Biochemist: The target is the ferritin-like metal-binding protein YciE from Pseudomonadota: MQSAQTGTDVRIERLIEWLRDAHAMEAQAETMLNKQASRIEHYPQLKARIEQHITETQNQARLIESCLQRYDKSYSGLKDLGGKMMAMGQAMGGMMVNDEIVKGAQMGYVFENLEIASYKILIAAAEAVGDMQTKEVCERILVEEVAMADWLRDHLAELTQAYLTRAAEPNVEAKR

The starting design is a 64-residue minibinder: MNLLNYDFDDSLADAANAEAIIAAYDRGDQIVLNFFFPGASPEEVRETVERARRFYREFERGFQ

In silico complex, binder last:
């Protein structure tokens, strides 16, 4: 049995696997973001930004699906990929703590940095194999992930202050 | 997540973790570093980042 036909076959196979990993990552991101948005009651700026990003995440998943379709690949393998991706998304999605709003923003920021890294890798891989359509799709996604990461970083101090102010008031729920 | 003794492989997640750690270290991003290295000494972080750099260089070389 031949192990490889050409050098490009292995790299294209790796790109396809990584696109499937990225699709699973976006599905986990959507789950986490929906849970966060549904629980936010007293932090409307954060809720609105998360809801915007849910829409961006849904579109990103569709764009990755279109990249896989150009390789005539099934979506069914996407659920079987990324045990590490599932563990990461579960760790980020399961927050039930008193400072939930602050910890959620911090975890979201870290998750966005992992998405940024993932899309940088995909861009380099797509360029290396000459798939300029996938490269351009991932570049568009990267802009959105950077914007979300920057927004969270820039608003962490304000969110923390809003939480501490509410936590200091008797009979006021501050965590969400 | 604690990456002090993490073995990197060819998955997107491992390559992304390595790139994110390297980038966060280079920019001094304590939010990301504290998430990946809770309680680690500066030396432990530096050593792990050096492992991440070696992995990522080989990862890039193998794909080019």
């Amino acid at each position: 049995m031949q192990s490889a036909q050409t050098g490009t076959d292995v790299r294209i196979e790796r790109l396809i696997e990584w696109l499937r990993d990225a699709h699973a990552m976006e599905a986990q991101a959507e789950t986490m973001l929906n849970k966060q948005a549904s629980r936010i009651e007293h932090y409307p700026q954060l809720k609105a930004r998360i809801e915007q990003h849910i829409t961006e995440t849904q579109n990103q998943a569709r764009l990755i699906e279109s990249c896989l379709q150009r390789y005539d690949k099934s979506y069914s393998g996407l659920k079987d990929l990324g045990g590490k991706m599932m563990a990461m998304g579960q760790a980020m999605g399961g927050m039930m703590v008193n400072d939930e709003i602050v910890k959620g923003a911090q975890m979201g920021y870290v998750f966005e940095n992992l998405e940024i890294a993932s899309y940088k890798i995909l861009i380099a891989a797509a360029e290396a194999v000459g798939d300029m359509q996938t490269k351009e799709v991932c570049e568009r996604i990267l802009v959105e992930e950077v914007a979300m990461a920057d927004w969270l970083r820039d608003h962490l101090a304000e969110l923390t202050q809003a939480y501490l102010t509410r936590a200091a008031e008797p009979n006021v729920e501050a965590k969400r | 997540m604690n990456l002090l003794n993490y073995d990197f492989d060819d998955s997107l997640a491992d390559a992304a973790n390595a790139e994110a750690i390297i980038a966060a270290y280079d920019r001094g991003d304590q939010i990301v570093l504290n998430f990946f290295f809770p309680g680690a000494s500066p030396e432990e972080v530096r050593e792990t980042v050096e492992r991440a750099r070696r992995f990522y260089r080989e990862f890039e070389r193998g794909f080019q």

How does it sit on the target?

Structural biologist: All the structures and binding effects here are computed, not measured. The binder lays its three helices against a helical face of YciE. Binder L12, Y56 and F59 gather around target I121, with L12 and F59 also meeting target W18. The binder's second helix covers a patch around target Y109 and V110, while its acidic side chains pair with target R14, K84 and K120.

Biochemist: Let's compare each mutant with the best design so far, the parent. What does D10S do?

Structural biologist: Binder D10 lies in a loop, forming a salt bridge with target R14 and a backbone hydrogen bond to target W18. The mutation is predicted to be harmful. Serine only grazes W18, and binder Y6 and A13 lose their packing against target K84 and M85. Removing the charge pair probably loosens this stretch, with little gained in return.

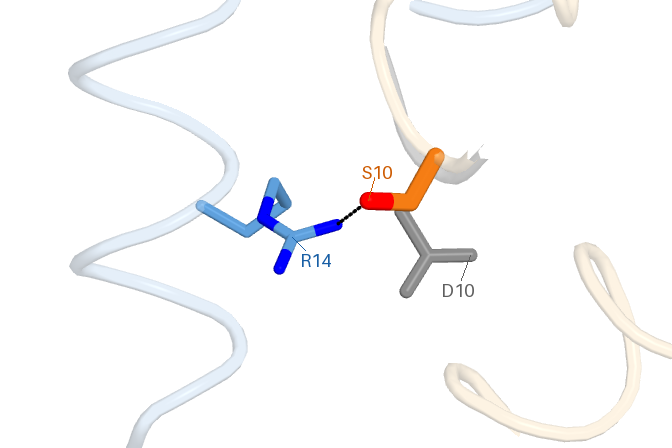
D10S beside target R14, with the old side chain gray, the new one orange and target residues blue. Here and below, any dashes link polar atoms that lie close in one sampled model; the text follows the consensus of the predictions, so the two can differ.

Biochemist: What about M1I, at the binder's N-terminus?

Structural biologist: That methionine only brushes target M88. Predicted binding is much weaker with isoleucine, and the mutant cannot be placed reliably on the target. So light a contact doesn't explain so large an effect.

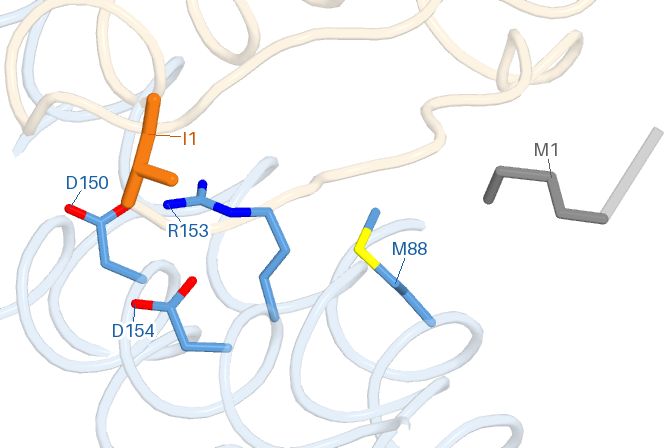
M1I laid onto the parent's pose, with target M88, D150, R153 and D154.

Biochemist: How does Y56V fare?

Structural biologist: Y56, in the binder's third helix, rests against target I121. Predicted binding is weaker. Valine makes no consistent contact with the target, presumably because it is too short to span the gap the ring fills. Elsewhere, binder E19 shifts its packing from target A117 to I121, and binder A13 loses target M85.

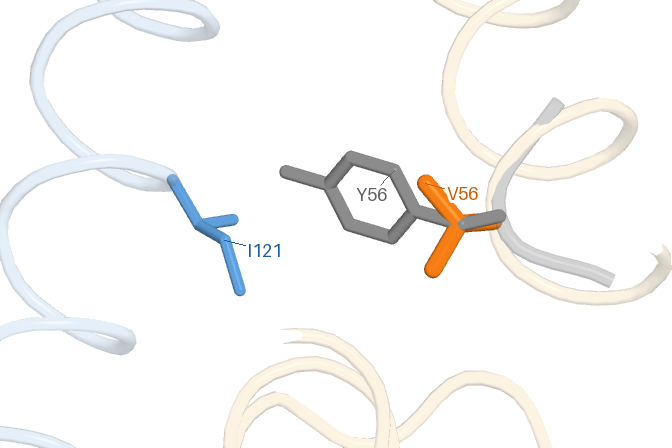
Y56V beside target I121.

Biochemist: What happens with D29N?

Structural biologist: D29 sits in the loop before the binder's second helix, where it lies against target Y109 and hydrogen-bonds to it. Asparagine is predicted to be very harmful, leaving no dependable pose. It is nearly the same size as aspartate, which suggests that the charged carboxylate matters, perhaps as a better acceptor for the tyrosine hydroxyl.

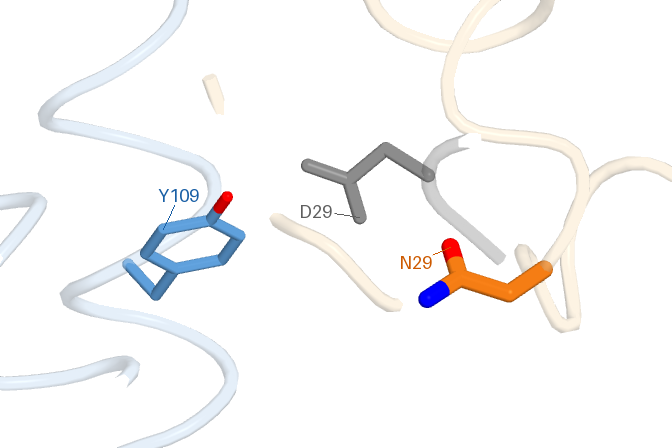
D29N laid onto the parent's pose, with target Y109.

Biochemist: And E19D, in the binder's first helix?

Structural biologist: E19 lies across target A117 and forms a salt bridge with target K120. With aspartate, predicted binding is far weaker and the binder's placement is uncertain. The charge is unchanged, so reach may be the problem, since the side chain is a methylene shorter. Aspartate is also less suited to a helix.

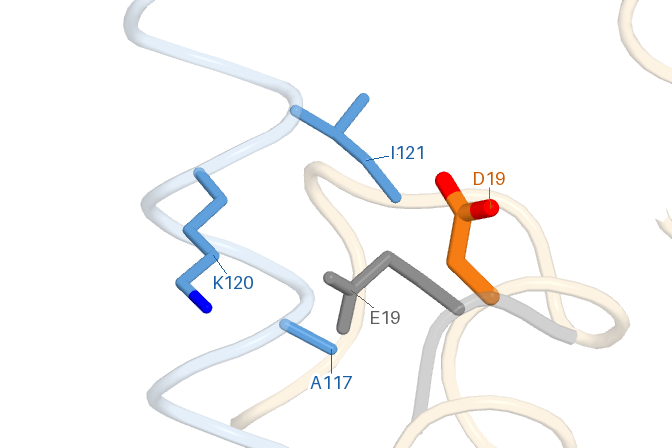
E19D laid onto the parent's pose, with target A117, K120 and I121.

Biochemist: What does D29F do?

Structural biologist: It replaces the aspartate that touches and hydrogen-bonds to target Y109. This is predicted to be very harmful, and no clear binding arrangement emerges. Aromatic rings can stack, but phenylalanine cannot keep that hydrogen bond and may be too bulky here.

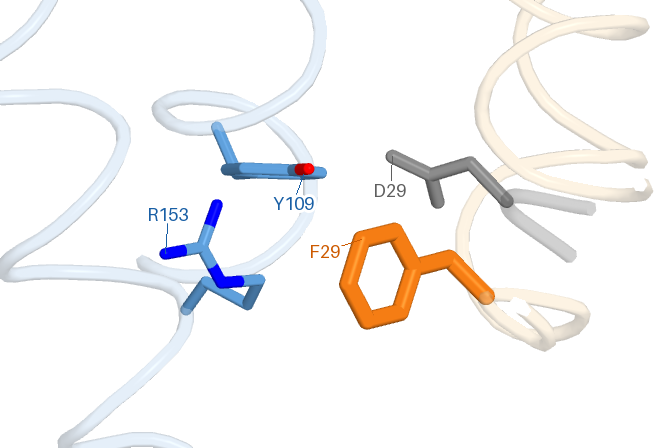
D29F laid onto the parent's pose, with target Y109 and R153.

Biochemist: How about A20T?

Structural biologist: A20, in the binder's first helix, makes only glancing contact with target N113, L114 and A117. Predicted binding is much weaker with threonine. There is no trustworthy pose to inspect, but a branched side chain may crowd a spot where the helices come close, and threonine favors a helix less than alanine does.

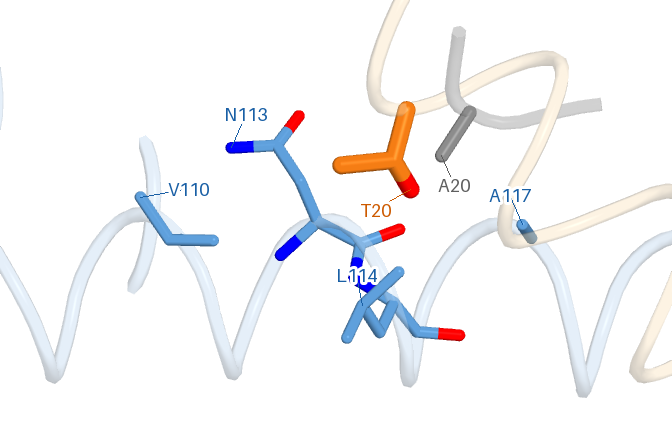
A20T laid onto the parent's pose, with target V110, N113, L114 and A117.

Biochemist: What is the effect of F59Y?

Structural biologist: F59, in the binder's third helix, nestles against target W18 and I121. The mutation is predicted to be very harmful, and the complex becomes uncertain. Tyrosine adds only a hydroxyl, so a plausible cause is that this nonpolar site offers it neither room nor a hydrogen-bonding partner.

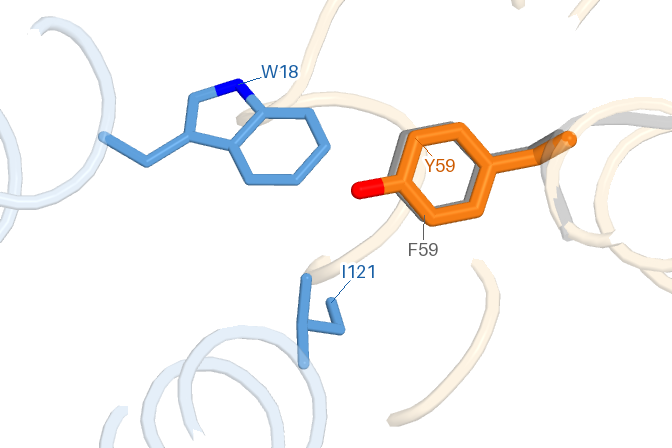
F59Y laid onto the parent's pose, with target W18 and I121.

Biochemist: And D29S?

Structural biologist: The parent's aspartate again starts out against target Y109, sharing a hydrogen bond. Serine makes predicted binding far weaker, with no reliable placement. It can hydrogen-bond, but it is shorter and neutral. Asparagine, phenylalanine and serine all lack the carboxylate, which may be their common problem.

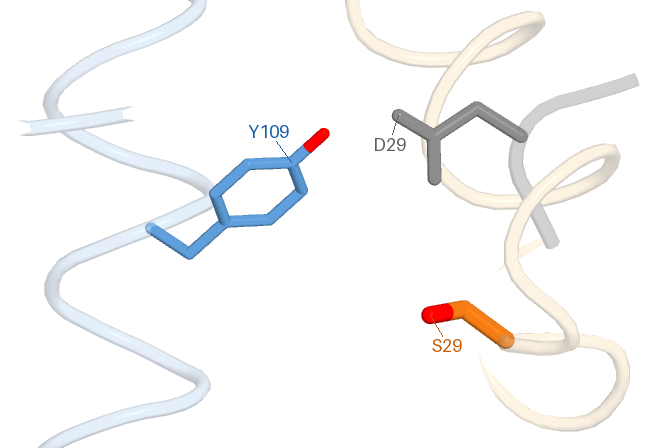
D29S laid onto the parent's pose, with target Y109.

Biochemist: What happens with F63I?

Structural biologist: F63, at the end of the binder's third helix, spreads over target R11, R14, W18, A125 and A128. Isoleucine is predicted to be helpful, and this mutant becomes the parent. The new side chain sits against target W18 and A124. Its footprint is smaller, so the contacts alone don't explain the gain, though a compact hydrophobic group may fit more comfortably.

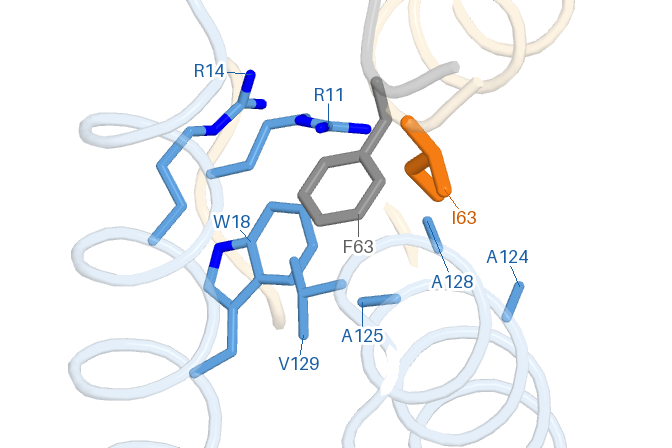
F63I among target R11, R14, W18, A124, A125, A128 and V129.

Biochemist: With I63 in the binder, what does D29F do?

Structural biologist: D29 still leans on target Y109 and hydrogen-bonds to it. Predicted binding is again much weaker, without a credible pose. The change at binder position 63 apparently does nothing to relax the preference for aspartate here.

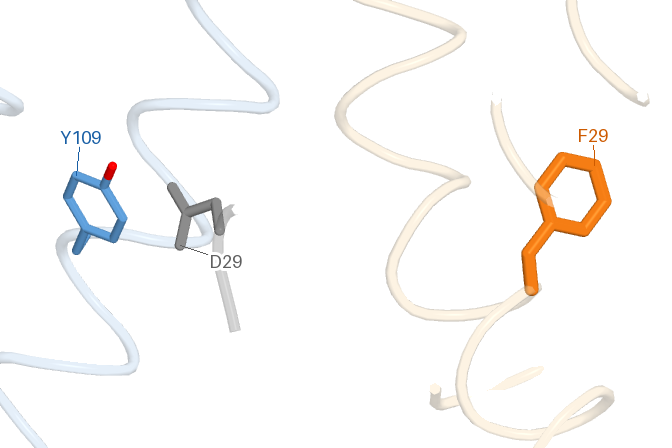
D29F laid onto the pose of the parent carrying I63, with target Y109.

Biochemist: How does Q64E fare?

Structural biologist: Q64, the binder's C-terminal residue, just skims target R11. Glutamate is predicted to be harmful. It also only skims R11, forming no salt bridge despite the opposite charges, while binder Y6 gains a hydrogen bond to target K84. These contacts leave the loss unexplained.

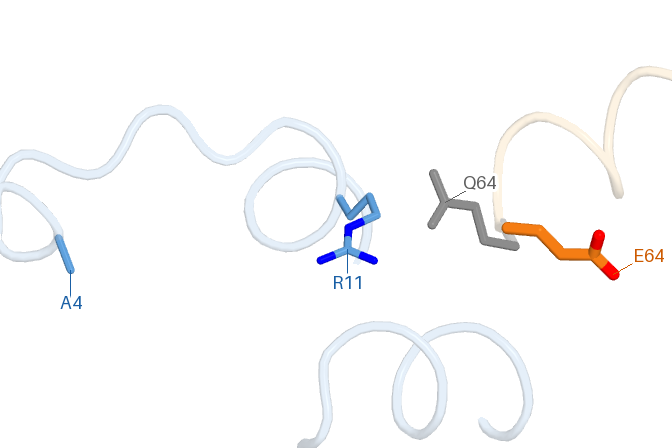
Q64E with target A4 and R11.

Biochemist: What about F59Y on this parent?

Structural biologist: Binder F59 still rests on target W18 and I121. Tyrosine is once more predicted to be very harmful, and its pose is unreliable. The same result in both backgrounds supports the idea that the hydroxyl suits this site poorly.

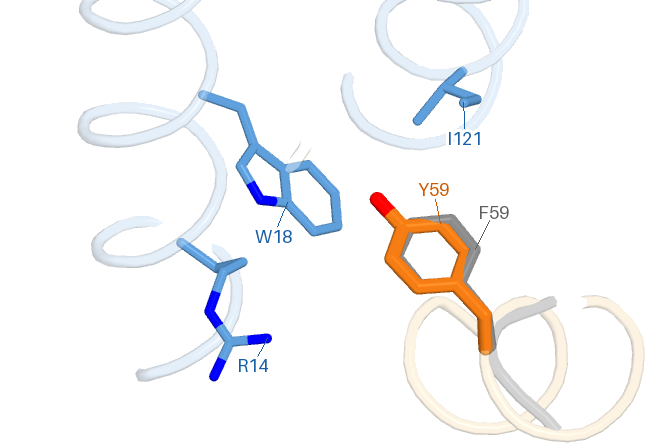
F59Y with target R14, W18 and I121.

Biochemist: What does D10M do?

Structural biologist: In this parent, D10 has its backbone hydrogen bond to target W18 but no salt bridge to target R14. Predicted binding is stronger with methionine, so D10M is carried forward with F63I. M10 only brushes W18, which doesn't account for the gain. Serine displaces an aspartate engaged in a salt bridge, whereas here the charge may be cheaper to give up. Because the parents differ, side chain and background can't be separated.

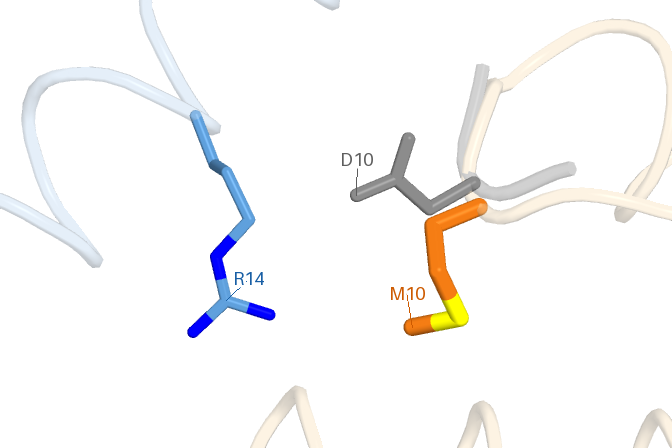
D10M beside target R14.

Biochemist: And N17L?

Structural biologist: N17, in the binder's first helix, lightly touches target K84 and L114. The mutation is predicted to be helpful and joins the parent. Leucine settles against target M88, and it probably suits both that nonpolar neighbor and its own helix better than asparagine does.

Other shifts may contribute. Binder D9 gains a salt bridge with target K84, and binder F35 moves from target M88 to M95. Binder I63 trades its packing against target W18 for a backbone hydrogen bond to target R14, and binder L12 stops pressing on target D21.

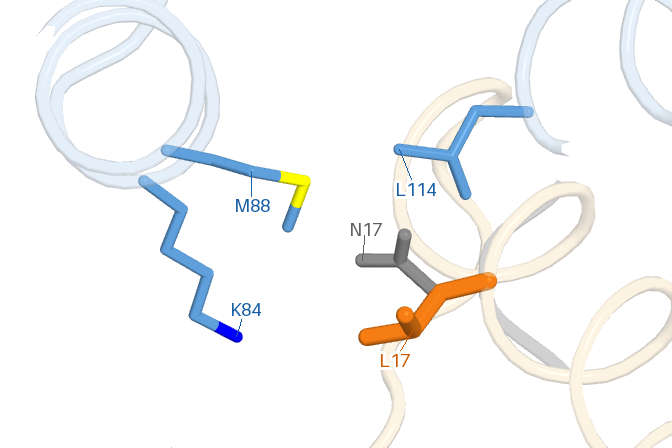
N17L with target K84, M88 and L114.

Biochemist: What is the effect of D9N?

Structural biologist: D9, in the binder's opening loop, makes that salt bridge with target K84. Asparagine is predicted to be harmless, leaving things about level, so the parent keeps D9. N9 has no lasting target contact. Binder L17 loses target M88, binder F35 returns from target M95 to M88, and binder M1 and I31 gain packing against target K84 and L156, respectively. The salt bridge may be worth little, or the rearrangement may offset its loss.

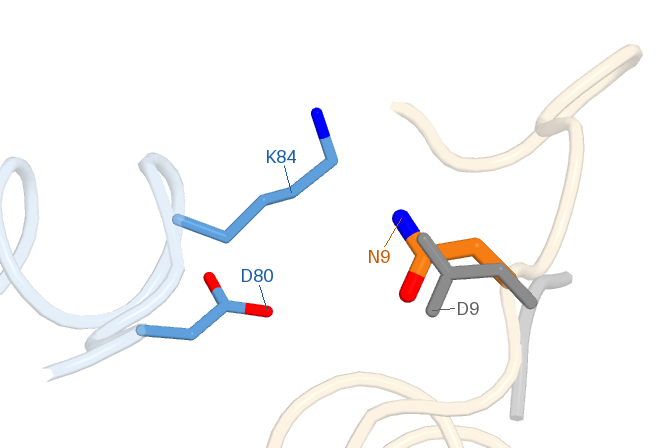
D9N with target D80 and K84.

Biochemist: Which design ranks best overall?

Structural biologist: The one carrying D10M, N17L and F63I. Its predicted binding is much stronger than the starting design's, and its interface is modelled with confidence.

Its sequence is: MNLLNYDFDMSLADAALAEAIIAAYDRGDQIVLNFFFPGASPEEVRETVERARRFYREFERGIQ

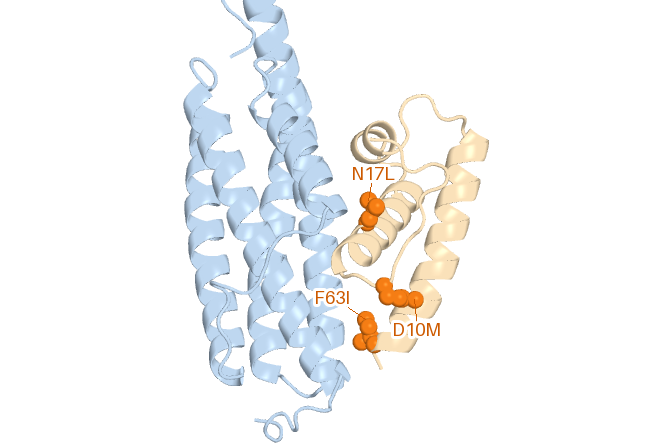
The whole final complex, with the target pale blue, the binder pale orange and the side chains that differ from the start as orange spheres.

Biochemist: So what does this target want from a binder?

Structural biologist: The predictions favor hydrophobic packing flanked by closely matched acidic groups. On the binder, that means phenylalanine at 59 against target W18 and I121, and tyrosine's reach at 56. It also means aspartate at 29 for target Y109, and the full length of glutamate at 19 for target K120. Binder L12, A16, I31, V32, F35 and F36 supply further packing, and D14 and R27 add polar links, though no mutant tests them.

The predictions also favor a small alanine at binder position 20, leucine at 17 near target M88, and isoleucine over phenylalanine at 63. With that isoleucine present, methionine is preferred to aspartate at 10, and in the best design the charge at 9 looks dispensable.

The binder changes predicted to cost most are replacing D29, adding a hydroxyl at 59, shortening E19, putting threonine at 20 and, for unclear reasons, putting isoleucine at 1. Valine at 56, glutamate at 64 and serine at 10 carry smaller predicted penalties.